A nanobody against a nucleotidyltransferase

The surface that the binder covered on its target, a nucleotidyltransferase, had two parts. One was a helical face that mixed lysines and an arginine with polar, acidic and nonpolar side chains. The other was a loop carrying two aromatic rings and two aspartates. All structures and outcomes described here were computed predictions, untested by experiment.

Target sequence: MKEDSVYLNHILDSIKNVFSDTKNFTLEKFLGNRQVKDAVTRNVEIIGEAVKRLSKETQQDYSDVPWQKIARTRDMLIHHYFDVDDQQLWKIVEDDLPKLKVSIEKILNKNI

Starting nanobody: QVQLQESGGGLVQAGGSLRLSCAAAGRTSSIYAVGWFRQAPGKEREFVGTMNLDYDSTYYADSVKGRFIISRDNAKNTVYLQMNSLKPEDTAVYYCAALAGDEEDQTVSEYWGQGTQVTVSS

Co-folded model of the target and the binder:
Amino acid sequence: MKEDSVYLNHILDSIKNVFSDTKNFTLEKFLGNRQVKDAVTRNVEIIGEAVKRLSKETQQDYSDVPWQKIARTRDMLIHHYFDVDDQQLWKIVEDDLPKLKVSIEKILNKNI
Amino acid sequence: QVQLQESGGGLVQAGGSLRLSCAAAGRTSSIYAVGWFRQAPGKEREFVGTMNLDYDSTYYADSVKGRFIISRDNAKNTVYLQMNSLKPEDTAVYYCAALAGDEEDQTVSEYWGQGTQVTVSS
């Protein structure tokens, strides 16, 4: 349970880095910026790693979050033969990370 | 464990079509991504396309985009590669590969088929 708090804070910090790096970006601007794509990729990898280390209890208590999909995205990103579409990566930034941030903040506020 | 078997390769004339199958056996429910790759003689293995089963999305190499389509049949645990408008440069051994996760220890395993030959004559 204390270990979940460490990983939850790592997730939150990495989400904030992504939001900072993509501030005022559109999909078109994202697709044209290799440096930002690389930074987002690295932070999504960190998020996926930390999600894998969260307790099953926490993941079950907040099962509306796609924990497995996020962790598996990290796994695809680190395999040289499998690639993740940049549009799919942007969809994660737009859709998944804001929902994840809300859920992480909620878990931390419940004093896990 | 996951076992993959490609089928459907053969000889086809340029402009023709061919459908490859990648049948999965074993712990197939743990598979979350399937990819197609190819290797021509004397060249490195190259990416063709992937299907991400978690997001139900596909991604293709530029050289095949618009001509190749990845699809799946969950009931048969099979992923297909529909190859249209084939060119001689599409000649290669085609491999399917899968990424599978273990929910218990969260490890990721990579599985490969044995390959199937596709030959496109001009």

Residues were numbered sequentially along each chain rather than by an antibody scheme. Each mutant was made from, and compared with, the best design so far, called the template.

The verdict on A33D+Y59K was a predicted loss of affinity, and no reliable complex emerged. In the template, Ala33 of CDR1 lay against the target's Met76 and Phe82, and Tyr59 of CDR2 against its Asp83 and Asp85. Lysine would seem to suit those aspartates, so a carboxylate beside two nonpolar residues was the likelier fault, although the changes were not separated.

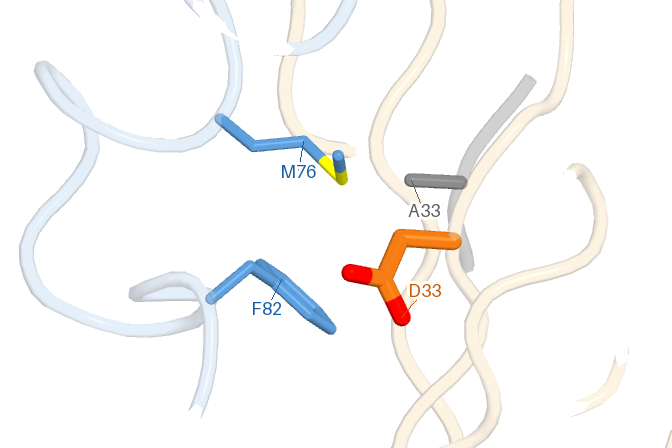
A33D beside the target's Met76 and Phe82, with the old side chain gray, the new one orange and target residues blue. Here and below, any dashes link polar atoms that lie close in one sampled model; the description keeps to bonds found in a majority of the models.

L99T was notable for impairing predicted binding. Leu99 of CDR3 had rested on the target's His79 and Phe82, and the mutant could not be placed with confidence. The shorter, more polar threonine probably covered those rings poorly.

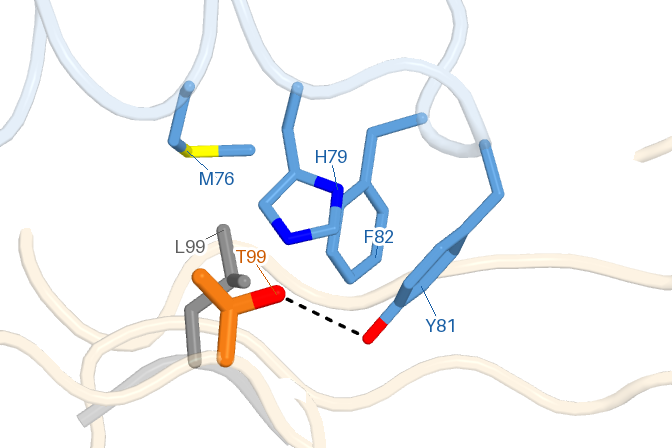
L99T with the target's Met76, His79, Tyr81 and Phe82.

Computationally, V34I+Y55W+D56G+Q106M bound less well than the template, in an uncertain orientation. The binder's Val34 only grazed the target, and its Asp56 made no steady contact. Tyr55 of CDR2, however, had touched the target's Gln88 and hydrogen-bonded to its Asp96, while Gln106 of CDR3 had hydrogen-bonded to the target's Lys52. Loss of the tyrosine hydroxyl was one possible cause among several.

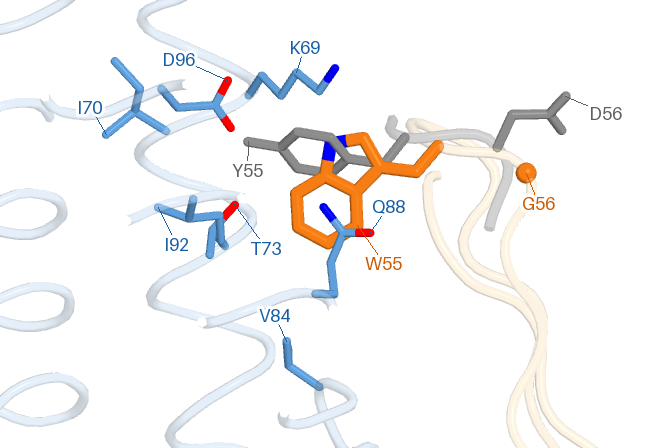
Y55W and D56G near the target's Thr73, Gln88 and Asp96.

The Y55H+L99M mutant was judged a weaker binder in prediction and gave no dependable structure. Histidine may have been too short to reach the target's Asp96, and flexible methionine may have fitted its Phe82 less snugly than leucine.

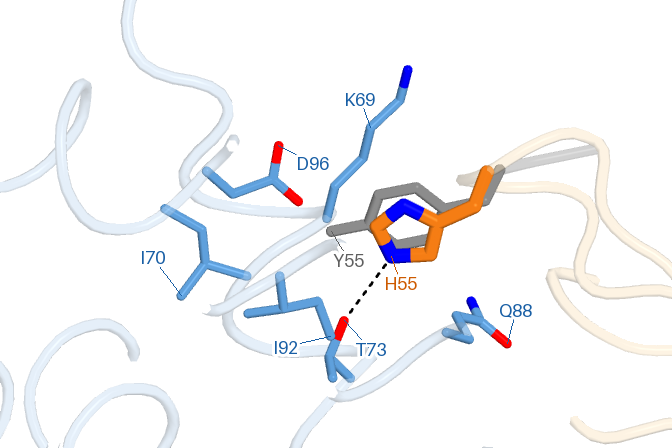
Y55H near the target's Gln88, Ile92 and Asp96.

N52G+Y55R merited attention for lowering the expected affinity. Its contacts could not be assigned, but glycine removed a CDR2 side chain that had leaned on the target's Met76. Arginine might have paired with the target's Asp96, yet it also brought a positive charge toward its Lys69.

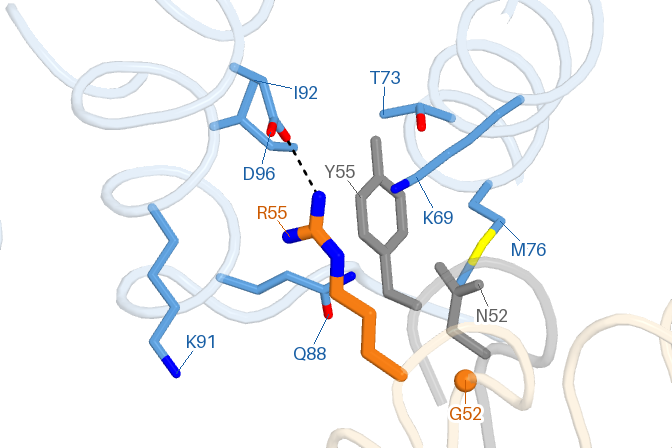
N52G and Y55R with the target's Lys69, Met76 and Asp96.

In the computation, T50R+D54Y+Y55F+E103D compared unfavorably with the template and found no settled position. The binder's Thr50 and Glu103 had made only glancing contacts, whereas Asp54 of CDR2 had formed a salt bridge with the target's Arg72. Removing that charge together with the hydroxyl of the neighboring Tyr55 plausibly cost two polar anchors.

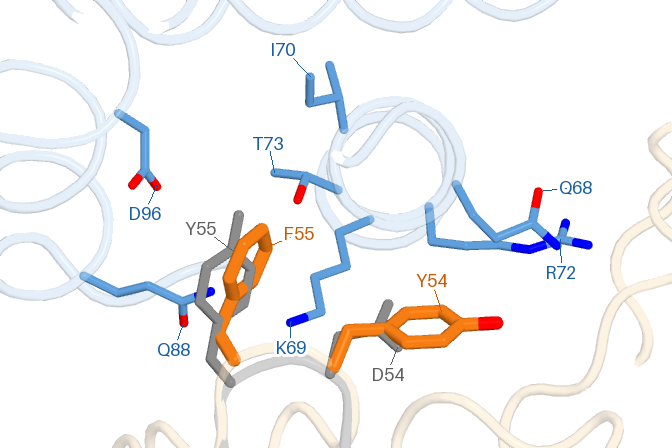
D54Y and Y55F with the target's Lys69, Arg72 and Asp96.

D54M+E110L was assessed as detrimental to modelled binding, and the geometry was left in doubt. Methionine could not preserve the salt bridge to the target's Arg72. Glu110 of CDR3 had merely brushed the target's His79 and Tyr81, though its replacement could also have contributed.

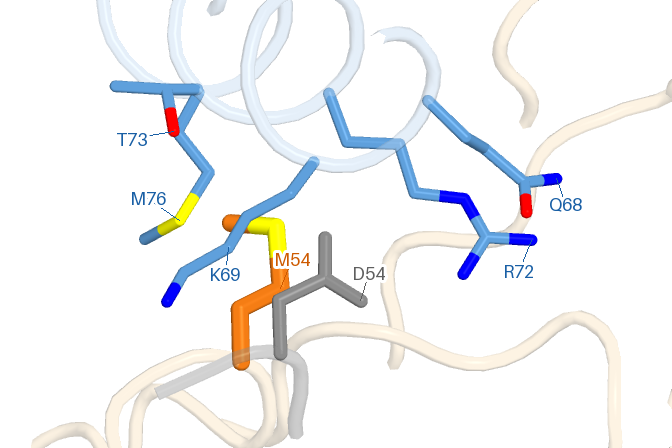
D54M beside the target's Lys69 and Arg72.

D54E+Y55R+S57D+L99K was of interest because it weakened predicted binding. No trustworthy complex was obtained. The binder kept its charge at position 54, and its Ser57 had scarcely met the target, but it lost Tyr55 and gained a charged lysine where leucine had covered the target's Phe82. Either could have been costly.

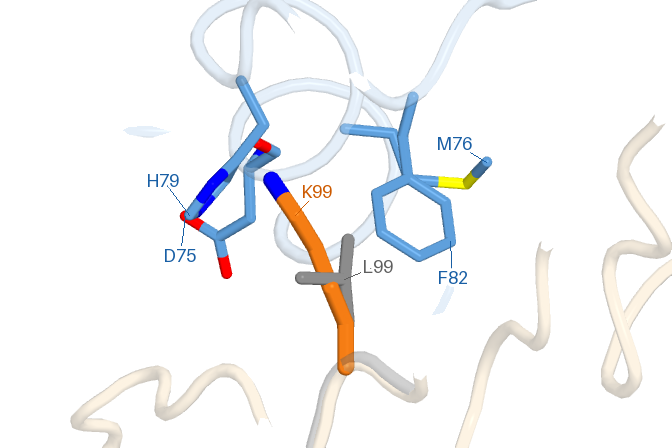
L99K overlaid on the template's pose, with the target's Asp75, Met76, His79 and Phe82.

As modelled, Y32Q+V108R bound worse than the template, with no clear docking arrangement. Tyr32 of CDR1 had lain on the target's Arg72 and Met76, and Val108 of CDR3 on its Asp75. Any attraction between the new arginine and Asp75 may have been outweighed by its bulk or by the lost ring.

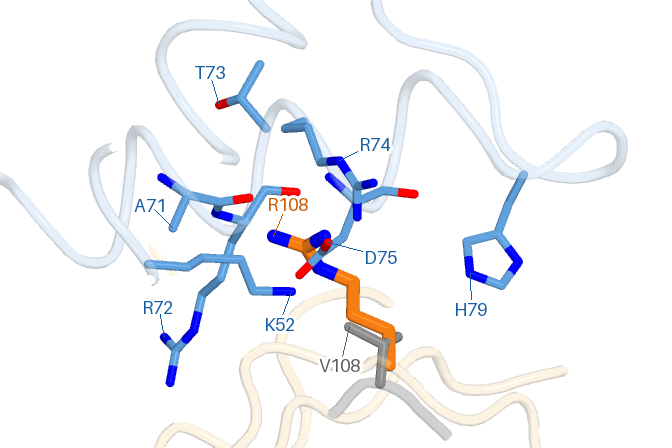
V108R overlaid on the template's pose, near the target's Arg72, Arg74 and Asp75.

The verdict on N52L was a predicted gain in affinity. Where the binder's Asn52 had touched only the target's Met76, leucine reached its Val84 as well, suggesting that this patch preferred a hydrocarbon to an amide. Nearby, the binder's Tyr55 added contacts with the target's Thr73 and Ile92, although the binder's Ala33 drew away from the target's Met76. This mutant became the template.

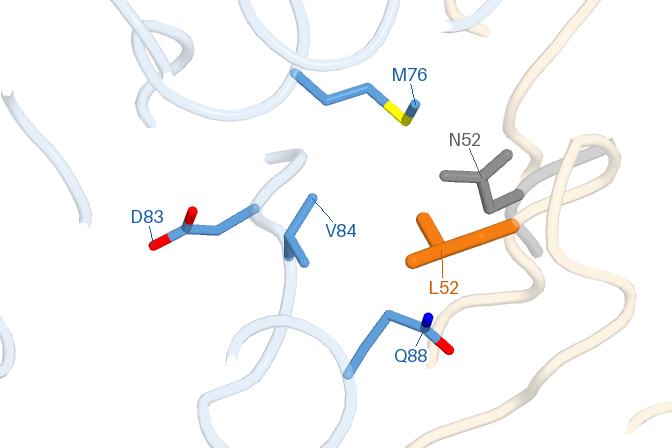
N52L among the target's Met76, Asp83, Val84 and Gln88.

Y32F+A97G+G101F+E110Q was notable for improving predicted binding. Gly101 of CDR3 had made no steady contact, but phenylalanine there lay across the target's Gln68, Ala71 and Arg72. The binder's Phe32 kept the packing of tyrosine while giving up a hydrogen bond to the target's Asp75, and position 97 stayed marginal. Its Gln110 traded a hydrogen bond to the target's His79 for packing against Tyr81 on the same chain. The surface newly covered at position 101 offered an attractive explanation, but no change was isolated. All four were carried forward.

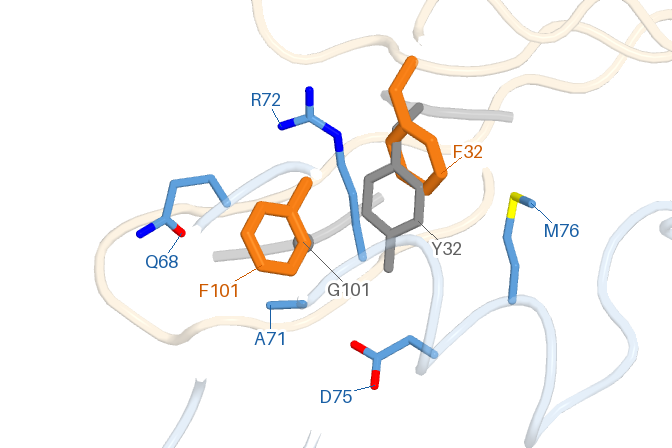
Y32F and G101F with the target's Gln68, Ala71, Arg72, Asp75 and Met76.

Computationally, Y55L+F101Y bound far less well than this template and could not be positioned reliably. The binder's Tyr55 had fitted among the target's Lys69, Gln88 and Ile92 and hydrogen-bonded to its Thr73, which a leucine side chain could not do. The added hydroxyl at binder position 101 may also have disturbed packing.

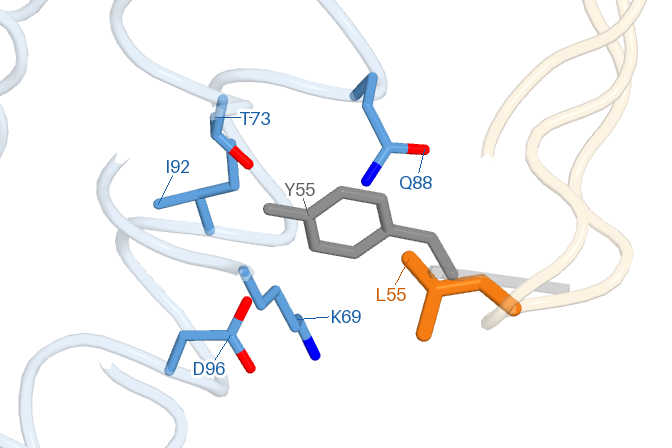
Y55L overlaid on the template's pose, with the target's Lys69, Thr73, Gln88 and Ile92.

Y55W+L99R+E104Y+Q106M was judged severely detrimental to predicted binding, and its interface was unresolved. Besides replacing Tyr55 and Gln106, it put a charge where the binder's Leu99 had nestled against the target's Met76, Tyr81 and Phe82. It also removed a salt bridge between Glu104 of CDR3 and the target's Lys56. The blame could not be apportioned.

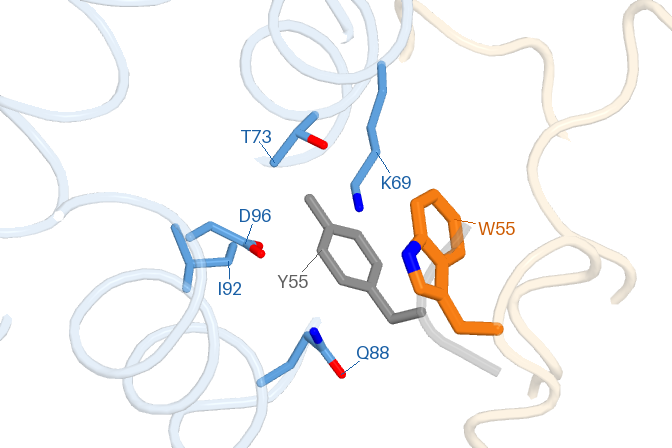
Y55W overlaid on the template's pose, near the target's Thr73, Gln88 and Asp96.

L52N+Q110E, which restored two starting residues, merited attention for sharply lowering the expected affinity. The binder's Leu52 had pressed on the target's Met76 and Gln88, whereas asparagine hardly reached Met76. The binder's Glu110 regained its hydrogen bond to the target's His79, but its Thr50 and Tyr59 lost theirs to the backbone of the target's Phe82. The result agreed with the earlier benefit of leucine, without establishing a separate role for Gln110.

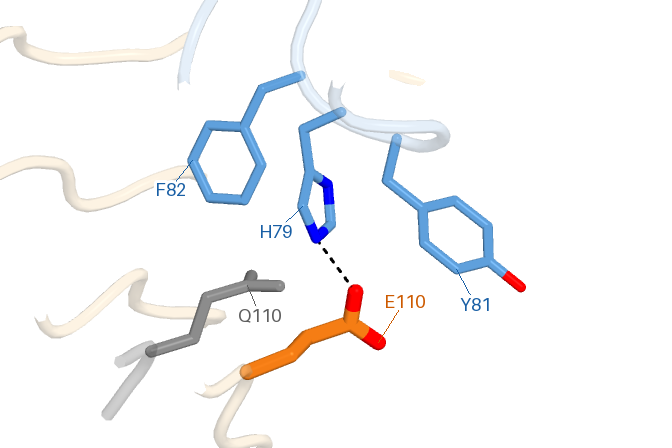
Q110E beside the target's His79, Tyr81 and Phe82.

In the computation, G35F+Y59M fell far below the template and yielded no credible arrangement. The binder's Tyr59 had hydrogen-bonded to the target backbone at Phe82 and Val84, a role methionine could not fill. Gly35 of CDR1 had sat at the edge of the target's Phe82, where an added ring may have lacked room.

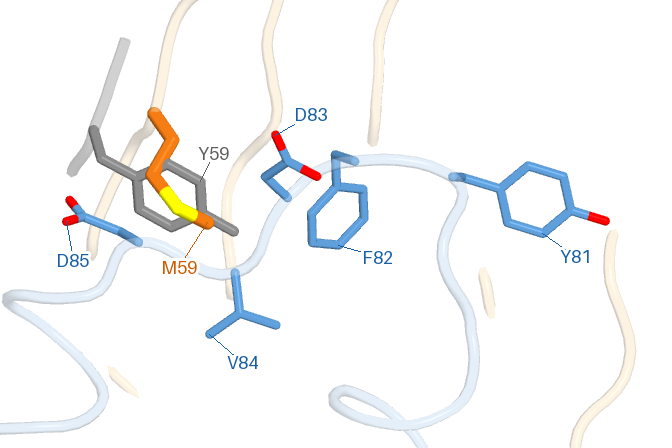
Y59M along the target loop from Tyr81 to Asp85.

Y59R+Q106M was assessed as beneficial to modelled binding. In place of tyrosine's hydrogen bonds, the binder's Arg59 formed salt bridges with the target's Asp83 and Asp85 and bonded to the backbone of Asp83. The binder's Met106 kept the main-chain hydrogen bond to the target's Lys52 and also reached its Gln68. Charge pairing with the acidic loop was a plausible source of the gain, though methionine may have shared in it. The earlier lysine at position 59 was no fair comparison, having come with A33D. Arg59 and Met106 both entered the template.

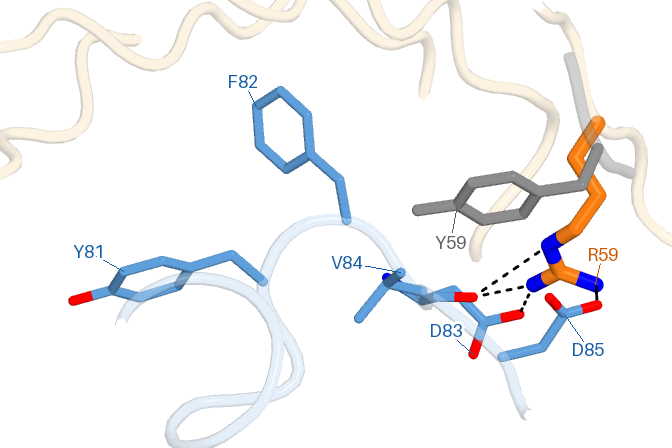
Y59R with the target's Phe82, Asp83, Val84 and Asp85.

E103I was of interest because it greatly weakened predicted binding. Glutamate and isoleucine at this CDR3 position both lay against the target's Gln68, so the local contacts did not explain the loss. Contacts shifted elsewhere, with the binder's Leu52 leaving the target's Met76 and the binder's Tyr55 losing its bond to the target's Thr73.

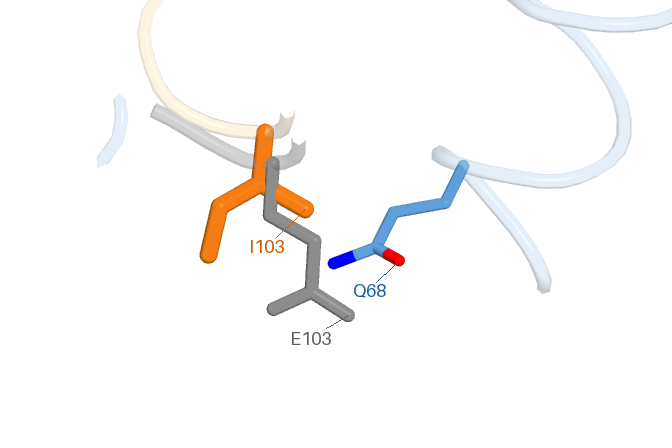
E103I beside the target's Gln68.

As modelled, Y55P+R59S+G97D+A98R bound far worse than the template, with no well-defined complex. Proline could not make tyrosine's hydrogen bonds to the target's Thr73 and Asp96, nor serine the salt bridges to its Asp83 and Asp85. The two CDR3 changes also put charges near the target's Phe82. Several penalties probably acted together.

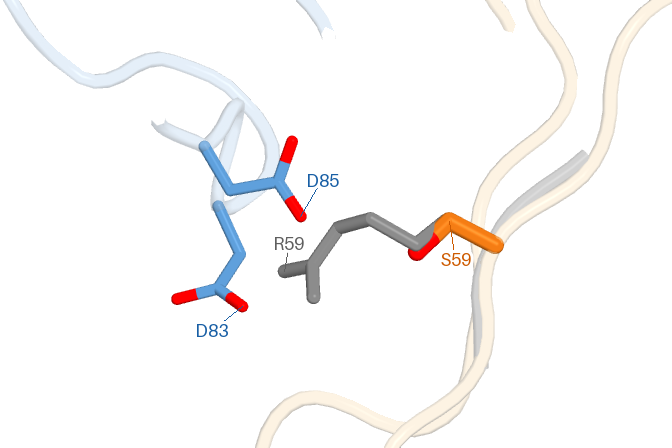
R59S overlaid on the template's pose, with the target's Asp83 and Asp85.

The best design overall carried Y32F+N52L+Y59R+A97G+G101F+Q106M+E110Q. It was predicted to bind far better than the starting nanobody, through a confidently modelled interface.

Final sequence: QVQLQESGGGLVQAGGSLRLSCAAAGRTSSIFAVGWFRQAPGKEREFVGTMLLDYDSTRYADSVKGRFIISRDNAKNTVYLQMNSLKPEDTAVYYCGALAFDEEDMTVSQYWGQGTQVTVSS

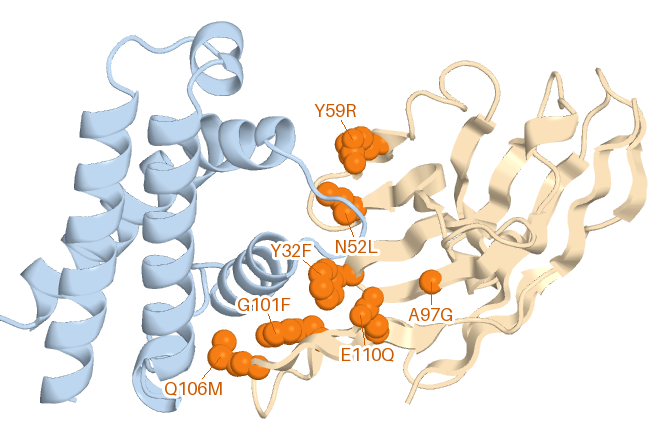
The whole final complex, with the target pale blue, the binder pale orange and side chains that differ from the start as orange spheres.

The predictions favored a nonpolar center over the target's Met76, Tyr81 and Phe82, supplied by the binder's Leu52 and Leu99 with its framework residues Phe37 and Trp112. Both leucines were supported by single changes. On the helical face, the preferred design laid its Phe32 and Phe101 against the target's Arg72 and its Met106 against the target's Lys52 and Gln68, although these residues arrived with other changes.

Around that center, the predictions favored matched polar groups on the binder: aspartate at 54 for the target's Arg72, tyrosine at 55 for its Thr73 and Asp96, and arginine at 59 for its Asp83 and Asp85. Every mutant that replaced Asp54 or Tyr55 fared worse, though neither was changed alone, and glutamate was strongly preferred to isoleucine at 103 for reasons that remained unclear. The changes to avoid appeared to be those that removed these polar partners, made either leucine polar, or crowded the target's Phe82 with charge or bulk.